# Side-chain swaps in a nanobody against a DUF2218 protein

The target is a DUF2218 domain-containing protein from a Solirubrobacterales bacterium.

Target sequence: MTQITSRAEVTTDKPVAYMRQLCKHFGHKVDASFGDDTGYMQFDFGRCDLHANNGTLTLDVSAADAESHVRMERVIGSHLERFGRRDELSVAWQG

Starting nanobody, numbered sequentially along the chain: QVQLVETGGGLVQPGGSLRLSCAASGFTIEFSDMGWARQVPGKGLEWVSYIDDIGTISYQDSVKGRFTISRDNAKSTVYLQMNSLKPEDTAVYYCATREYDFETERYIVSWGQGTQVTVSS

Co-folded model of the target and the binder:
Amino acid sequence: MTQITSRAEVTTDKPVAYMRQLCKHFGHKVDASFGDDTGYMQFDFGRCDLHANNGTLTLDVSAADAESHVRMERVIGSHLERFGRRDELSVAWQG
Amino acid sequence: QVQLVETGGGLVQPGGSLRLSCAASGFTIEFSDMGWARQVPGKGLEWVSYIDDIGTISYQDSVKGRFTISRDNAKSTVYLQMNSLKPEDTAVYYCATREYDFETERYIVSWGQGTQVTVSS
């Protein structure tokens, strides 16, 4: 099954904290979990893998079709921007 | 402060339609679970429909195919289109929102004041 993928690299001095916030928020609705510097969120319509490194939170989304892929980008991007509004986080997707 | 205001209730004949509106303020509805519950006379409160922050929609079995929930994030408004109404749909309809509170590990639910829907000949 071919997946449509994209990546966002979000600059922040709190990449682990934002990763955990995303995974905890969605973890009551979907299969989501995190370790020290990686995490994932498995939605019915796609998947997001997260990597927290020095100064960067990387988001890798994948979905089976274009509509689901757009939905993944919107859901993940808008929630992270909301959580990081005080830090002026911006999510830009690159395919 | 979260506020939810329902409008659109009224008296309608069986087979008729109504559209309920829920105007929300004090939060961003896009990031919240939004829904409708109803208090049926002589019975308890029951969920009718919800739409969550990831776009998942659910309906109580008795209203599937007749009711449609939707939202307009720009207007901060949630709708319930009710078609093919039956006498058993008579109830006070409440708009509700819930958010998960990470600190307490519990859902916090906020309710509107309700709007009466009466389906009668």
């Amino acid at each position: 099954m071919t997946q449509i993928t994209s990546r966002a690299e979000v600059t922040t001095d709190k990449p682990v904290a934002y990763m955990r916030q995303l995974c905890k928020h969605f973890g009551h609705k979907v299969d989501a979990s995190f370790g020290d510097d990686t995490g994932y969120m498995q939605f019915d319509f796609g998947r997001c893998d997260l990597h927290a490194n020095n100064g960067t939170l990387t988001l890798d989304v994948s979905a089976a079709d274009a509509e689901s892929h757009v939905r993944m980008e919107r859901v993940i991007g808008s929630h992270l921007e909301r959580f990081g509004r005080r830090d002026e986080l911006s999510v830009a997707w690159q395919g | 402060q979260v506020q939810l205001v329902e409008t659109g209730g009224g008296l309608v004949q069986p087979g008729g339609s109504l559209r309920l509106s829920c105007a929300a303020s004090g939060f961003t509805i896009e990031f919240s679970d939004m829904g409708w519950a109803r208090q049926v006379p002589g019975k308890g409160l029951e969920w009718v429909s919800y739409i969550d922050d990831i776009g998942t929609i659910s309906y109580q079995d008795s209203v599937k195919g007749r009711f449609t929930i939707s939202r307009d994030n720009a207007k901060s408004t949630v709708y319930l289109q009710m078609n093919s109404l039956k006498p058993e749909d008579t109830a006070v309809y409440y708009c509700a929102t819930r958010e998960y509170d990470f600190e307490t590990e519990r859902y916090i639910v906020s309710w509107g004041q309700g709007t009466q829907v009466t389906v009668s000949s």

All structures and binding changes described here are computed predictions, not experimental observations.

## Trial 1: Asp52Glu

Within the binder, the Asp52Glu swap decreases predicted affinity for the target. Asp52, in CDR2, only grazes the target's Lys29. Glutamate keeps the charge and extends its reach, yet the variant cannot be placed reliably on the target. The contacts do not explain why, and the starting design stands.

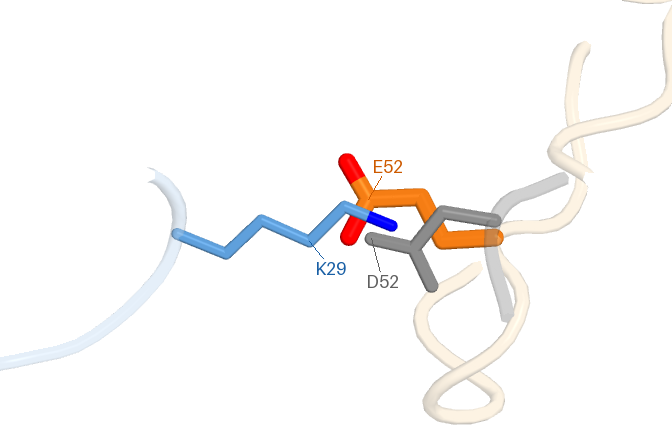
Asp52Glu beside target Lys29, with the old side chain gray, the new one orange and target residues blue. Here and below, any dashes link polar atoms that lie close in one sampled model; the description keeps to bonds found in a majority of the models.

## Trial 2: Asp53Glu + Tyr107Trp

If Asp53Glu + Tyr107Trp were made, binding would probably be compromised. The binder's Asp53 hydrogen-bonds to target His25 and His79 and forms a salt bridge with Lys29, whereas its Tyr107, in CDR3, merely brushes target His28. The variant's placement is uncertain. A longer acid may overshoot that polar network, though the bulkier tryptophan could also be responsible.

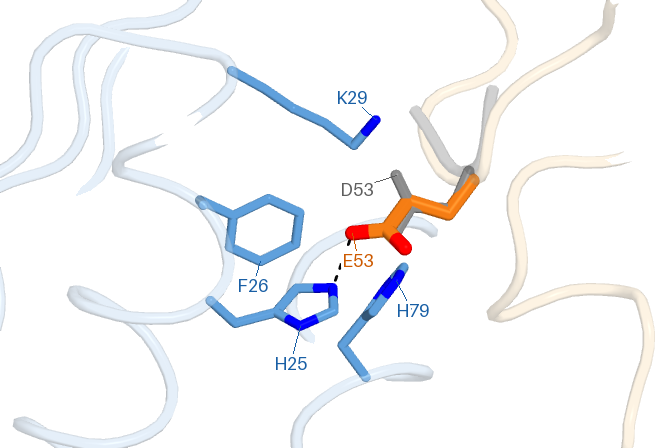
Asp53Glu among target His25, Phe26, Lys29 and His79.

## Trial 3: Ile54Arg + Gly55Ser

With Ile54Arg + Gly55Ser, predicted binding suffers. The binder's Ile54 nestles against target Phe26, Phe43, Phe45 and Val75 and makes a backbone hydrogen bond with Arg71, which the adjacent binder Gly55 skims. No dependable complex emerges. Pushing a charge into this hydrophobic patch is plausibly costly, but serine may also restrict the CDR2 backbone.

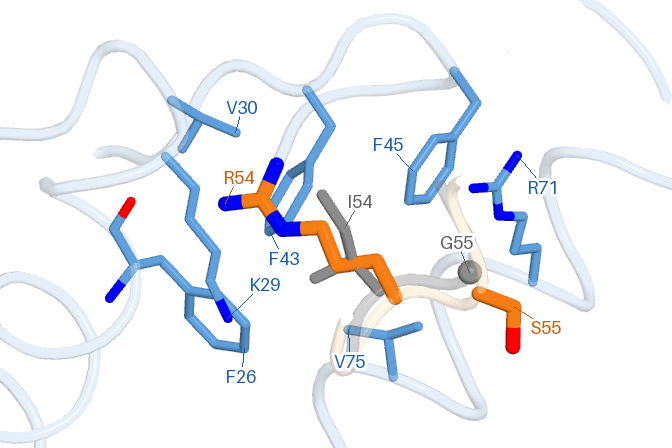
Ile54Arg + Gly55Ser laid onto the earlier design's pose, near target Phe26, Phe43, Phe45, Arg71 and Val75.

## Trial 4: Ile54Tyr + Phe102Trp

The Ile54Tyr + Phe102Trp pair lowers the nanobody's expected affinity. Both swaps enlarge a contacting side chain: Ile54 in the target's hydrophobic patch, and CDR3's Phe102 against target Lys24. The binding mode becomes uncertain. The patch may suit a compact aliphatic group better than a hydroxyl-bearing ring, although the two effects cannot be separated.

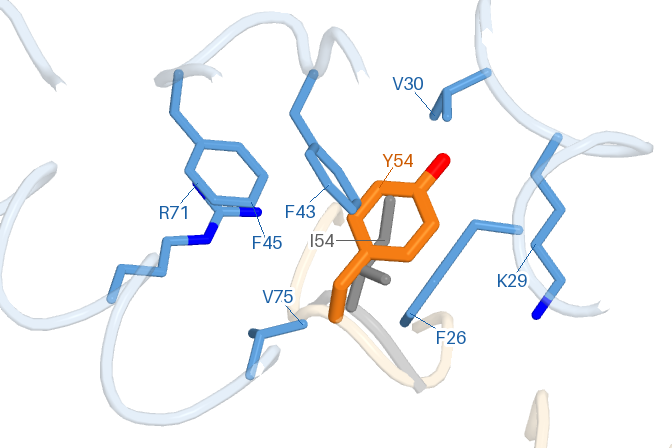
Ile54Tyr with target Phe26, Phe43, Phe45 and Val75 among the surrounding residues.

## Trial 5: Thr28Asp + Asp52Glu + Tyr107Asn

If Thr28Asp + Asp52Glu + Tyr107Asn were made, binding would probably be improved. In CDR1, Thr28 has no lasting contact, while Asp28 just reaches target Arg82, a complementary charge. The binder's Glu52 lies more fully against target Lys29, and its Asn107 gives up tyrosine's faint contact with target His28. Elsewhere in CDR3, Phe102 gains contact with target Gln21, and Glu105 a salt bridge with target Lys24.

Asp52Glu is unfavorable alone, so either its effect depends on context or its companions outweigh it. All three swaps are carried forward in the best design so far.

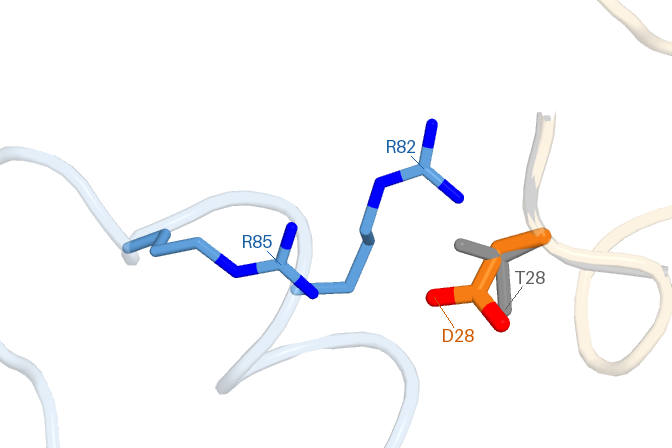
Thr28Asp near target Arg82 and Arg85.

## Trial 6: Asp53Thr + Gly55Tyr + Phe102Lys

On making Asp53Thr + Gly55Tyr + Phe102Lys, modelled binding suffers badly, and the complex is no longer well defined. Threonine cannot reproduce Asp53's salt bridge with target Lys29. Tyrosine adds bulk beside target Arg71, and lysine puts a positive charge where Phe102 meets target Gln21 and Lys24. Any of these could contribute.

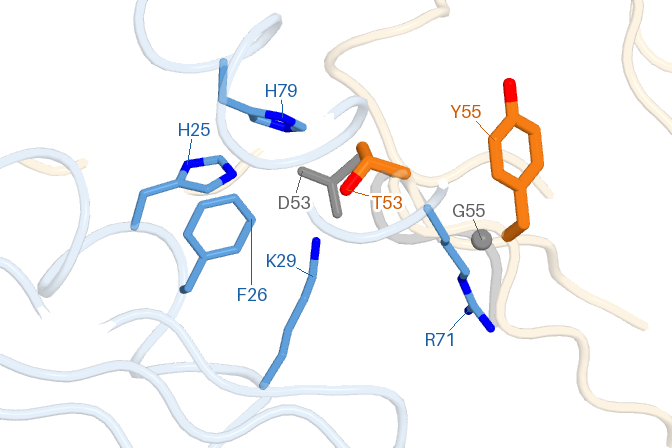
Asp53Thr + Gly55Tyr laid onto the earlier design's pose, with target His25, Phe26, Lys29, Arg71 and His79.

## Trial 7: Asp28Ile + Arg98Ser + Tyr100Phe

The Asp28Ile + Arg98Ser + Tyr100Phe combination greatly decreases predicted affinity. Beforehand, the binder's Asp28 and Arg98 lightly touch target Arg82 and Lys29 respectively, and its Tyr100 rests on target His25 and His28. The variant finds no trustworthy placement. Losing an acid near the target's arginine may matter, as may a changed CDR3 shape.

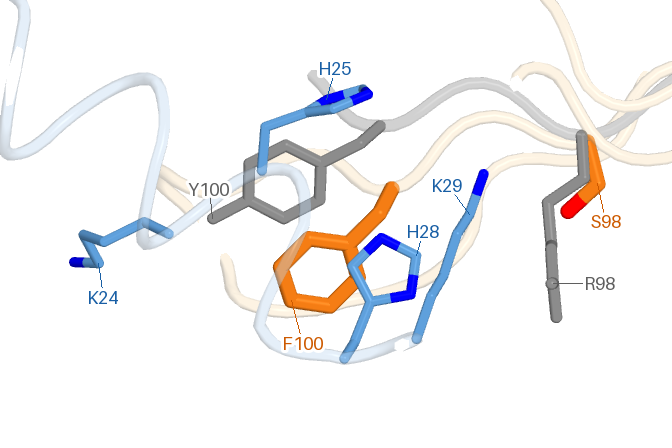
Tyr100Phe and Arg98Ser near target Lys24, His25, His28 and Lys29.

## Trial 8: Tyr100Phe + Val109Leu

With Tyr100Phe + Val109Leu, binding would probably be improved. Without its hydroxyl, the binder's ring shifts from target His25 and His28 to the helical residues Lys24 and His25, where the lysine's hydrocarbon stem may suit phenylalanine. Binder position 109 stays clear of the target with either residue, though an indirect effect remains possible. Tyr100Phe alone therefore seems unlikely to explain trial 7. Both swaps join the best design so far.

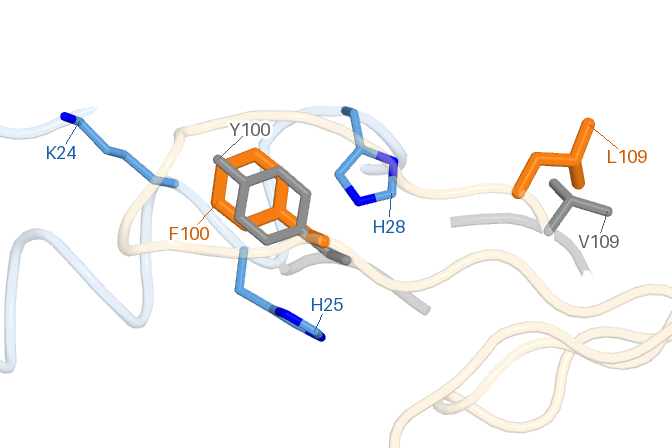
Tyr100Phe + Val109Leu, with target Lys24, His25 and His28.

## Trial 9: Phe31Lys + Asp53Trp + Phe100Arg

Under Phe31Lys + Asp53Trp + Phe100Arg, expected binding suffers severely, with no reliable arrangement of the two proteins. CDR1's Phe31 had lain against target Ser78, His79 and Arg82. Replacing it and Phe100 with cations probably invites repulsion from the target's basic helices, while tryptophan removes the carboxylate behind Asp53's polar network.

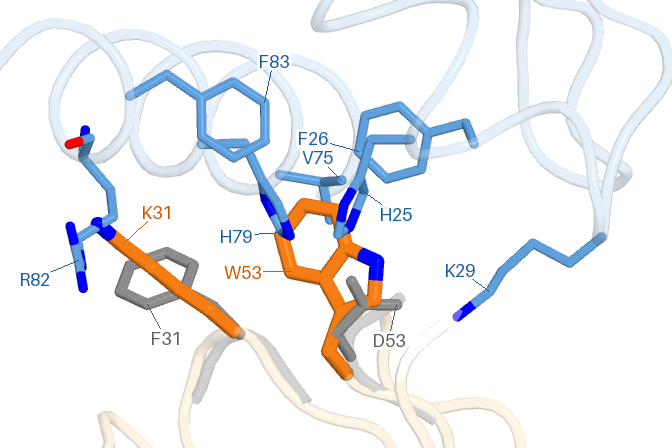
Asp53Trp and Phe31Lys laid onto the earlier design's pose, near target His25, Lys29, His79 and Arg82.

## Trial 10: Thr56Asp

The Thr56Asp swap in CDR2 decreases the binder's computed affinity. Threonine only brushes target Arg71. Aspartate forms a salt bridge with it, but also comes close to target Asp44. Repulsion between the acids may outweigh the new pairing, so a salt bridge must be judged together with its surroundings.

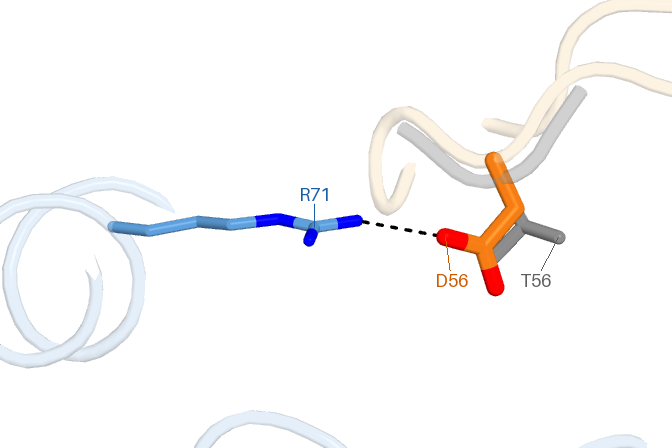
Thr56Asp beside target Arg71.

## Trial 11: Glu105Phe

If Glu105Phe were made, binding would probably be severely compromised. The binder's Glu105 both lies along target Lys24 and pairs with its charge. Phenylalanine keeps only the nonpolar contact. The binder's Phe102 also loses Lys24, and its Ile54 loses target Phe45, suggesting that the salt bridge helps seat the wider interface.

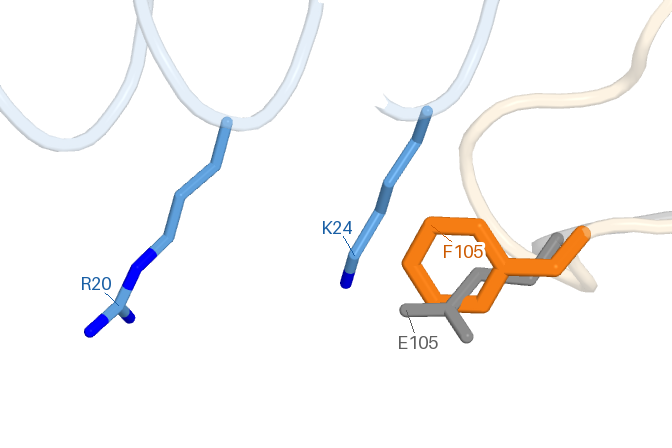
Glu105Phe near target Arg20 and Lys24.

## Trial 12: Glu52Asp + Phe100Tyr

When Glu52Asp + Phe100Tyr restores two starting residues, predicted binding suffers greatly. Binder position 52 still rests against target Lys29. Tyr100, however, only skims target Lys24 and His28, lacking phenylalanine's firm contact with Lys24 and His25, and the binder's Phe102 loses Lys24. The contacts point toward position 100, although the swaps are not tested separately here.

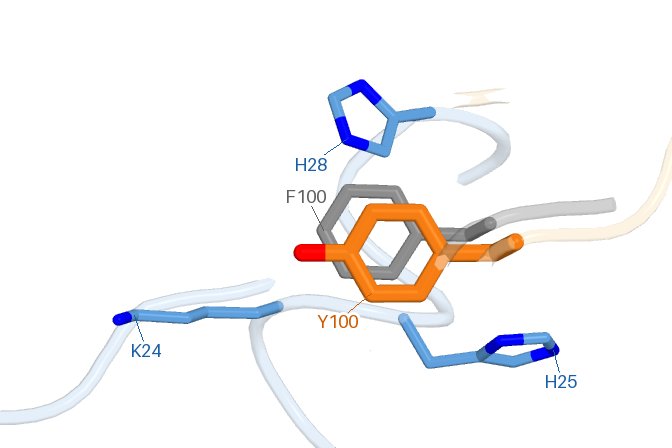
Phe100Tyr with target Lys24, His25 and His28.

## Trial 13: Asp33Leu

The Asp33Leu swap sharply reduces predicted affinity. Asp33, in CDR1, forms a salt bridge with target Lys29, which leucine cannot do, and the variant has no settled placement. This lone swap suggests that the lysine needs Asp33 even with the binder's Asp53 still available.

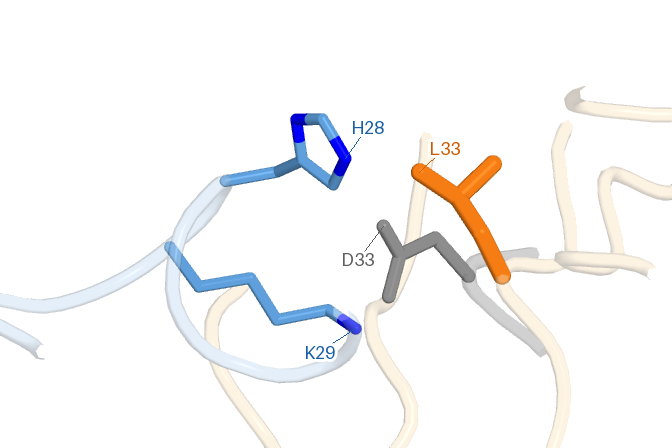
Asp33Leu beside target His28 and Lys29.

## Trial 14: Ile54Tyr + Gly55Phe + Phe100Met

If Ile54Tyr + Gly55Phe + Phe100Met were made, binding would probably be heavily compromised. Two rings replace small CDR2 residues at the target's hydrophobic patch and Arg71, while a flexible chain replaces the ring against target Lys24 and His25. The complex cannot be modelled with confidence. Crowding in CDR2 would fit trials 3, 4 and 6, but methionine may share responsibility.

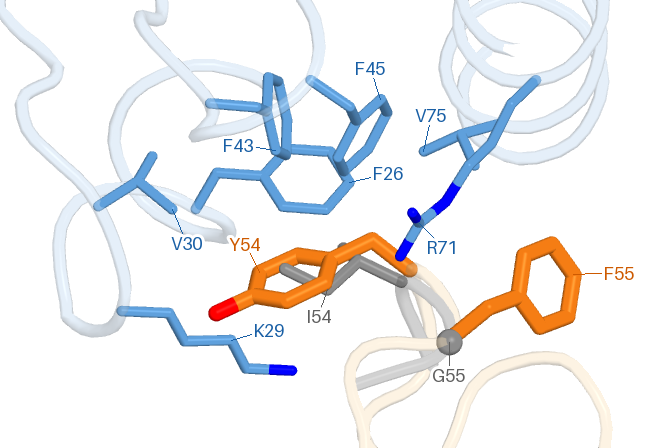
Ile54Tyr and Gly55Phe near target Phe26, Phe43, Phe45, Arg71 and Val75.

## Trial 15: Thr56Ile

With Thr56Ile, modelled binding suffers greatly. Either binder residue just grazes target Arg71, but with isoleucine the neighboring Ile54 loses contact with target Phe45. Since aspartate is also unfavorable here, threonine's small, neutral, polar side chain may help position CDR2. The contacts only partly explain so large a drop.

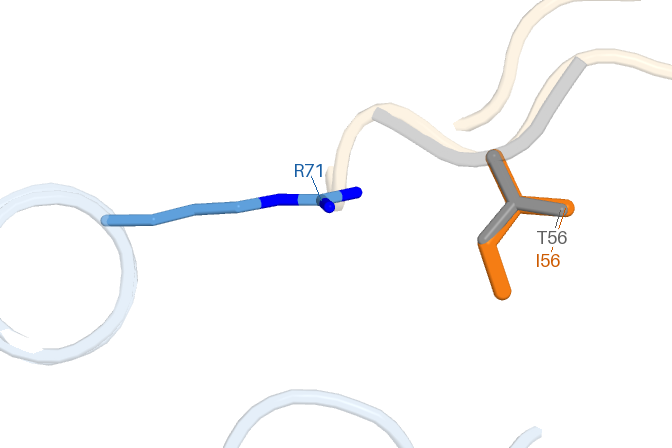
Thr56Ile beside target Arg71.

## Trial 16: Phe31Tyr + Phe102Leu

The Phe31Tyr + Phe102Leu pair greatly decreases expected affinity and leaves the binding mode unresolved. The first swap adds a hydroxyl to the ring against target Ser78, His79 and Arg82, and the second removes the ring against target Gln21 and Lys24. Both changes are conservative, so at least one site seems sensitive to exact shape.

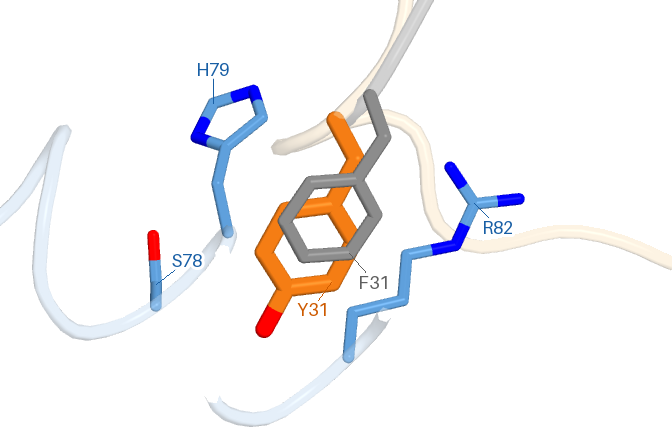
Phe31Tyr with target Ser78, His79 and Arg82.

## Trial 17: Asp28Arg + Glu105Phe

If Asp28Arg + Glu105Phe were made, binding would probably be badly compromised. In the best design so far, Asp28 forms a salt bridge with target Arg82, and Glu105 with target Lys24. Both acids go, and no convincing complex remains. Arginine facing arginine is presumably unfavorable, but Glu105Phe already causes a large predicted loss alone.

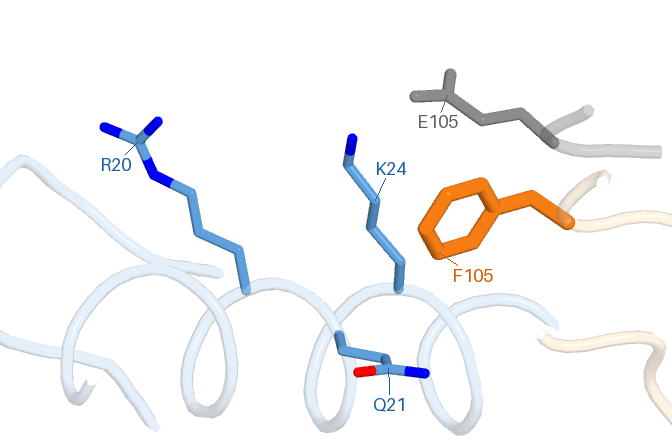
Glu105Phe near target Arg20, Gln21 and Lys24.

## Trial 18: Glu99Arg

On swapping Glu99Arg in CDR3, predicted binding improves greatly. Neither residue makes a lasting target contact. Elsewhere, the binder's Asp28 settles against target Arg82 and gains a salt bridge with Arg85, and its Asp33 gains a hydrogen bond to target His28. The binder's Phe102 leaves target Gln21 and Lys24. The effect appears indirect, perhaps through a reshaped CDR3, and the swap is kept.

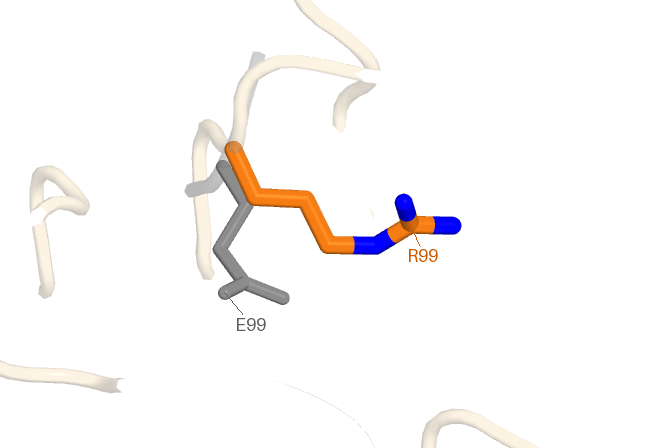
Glu99Arg, with no target residue close enough to be drawn.

## The resulting design

The best design overall carries Thr28Asp + Asp52Glu + Glu99Arg + Tyr100Phe + Tyr107Asn + Val109Leu. It is predicted to bind far better than the starting nanobody, with a confidently modelled interface.

Final sequence: QVQLVETGGGLVQPGGSLRLSCAASGFDIEFSDMGWARQVPGKGLEWVSYIEDIGTISYQDSVKGRFTISRDNAKSTVYLQMNSLKPEDTAVYYCATRRFDFETERNILSWGQGTQVTVSS

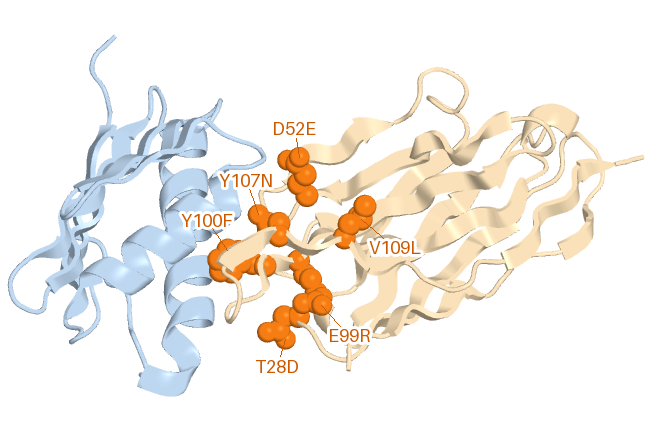
The whole final complex, with the target pale blue, the binder pale orange and side chains that differ from the start as orange spheres.

## What this target wants from a binder

The predictions favor acids facing the target's basic residues. In the final complex, binder Asp33 and Asp53 pair with target Lys29, Asp28 with Arg82 and Arg85, and Glu105 with Arg20 and Lys24. Single swaps support Asp33 and Glu105 most directly. The short Asp53 also hydrogen-bonds to target His25 and His79.

Nonpolar contacts appear to need a close fit. The binder's compact Ile54 meets target Phe26, Phe43 and Phe45. Phenylalanine is favored at binder position 31, against target Ser78, His79 and Arg82; at 100, against Gln21, Lys24, His25 and Phe83; and at 102, against Phe83. These preferences come from combined swaps and are less certain.

CDR3 adds Arg98 against target His28, and Asn107 hydrogen-bonding to His28 and the backbone of Lys24 and His25. Arg99 is strongly favored without any lasting target contact of its own.

The predictions discourage removing the paired acids, replacing the contacting rings with cations, enlarging binder positions 53 to 55, and exchanging Thr56 for either a hydrophobic residue or an acid that approaches target Asp44.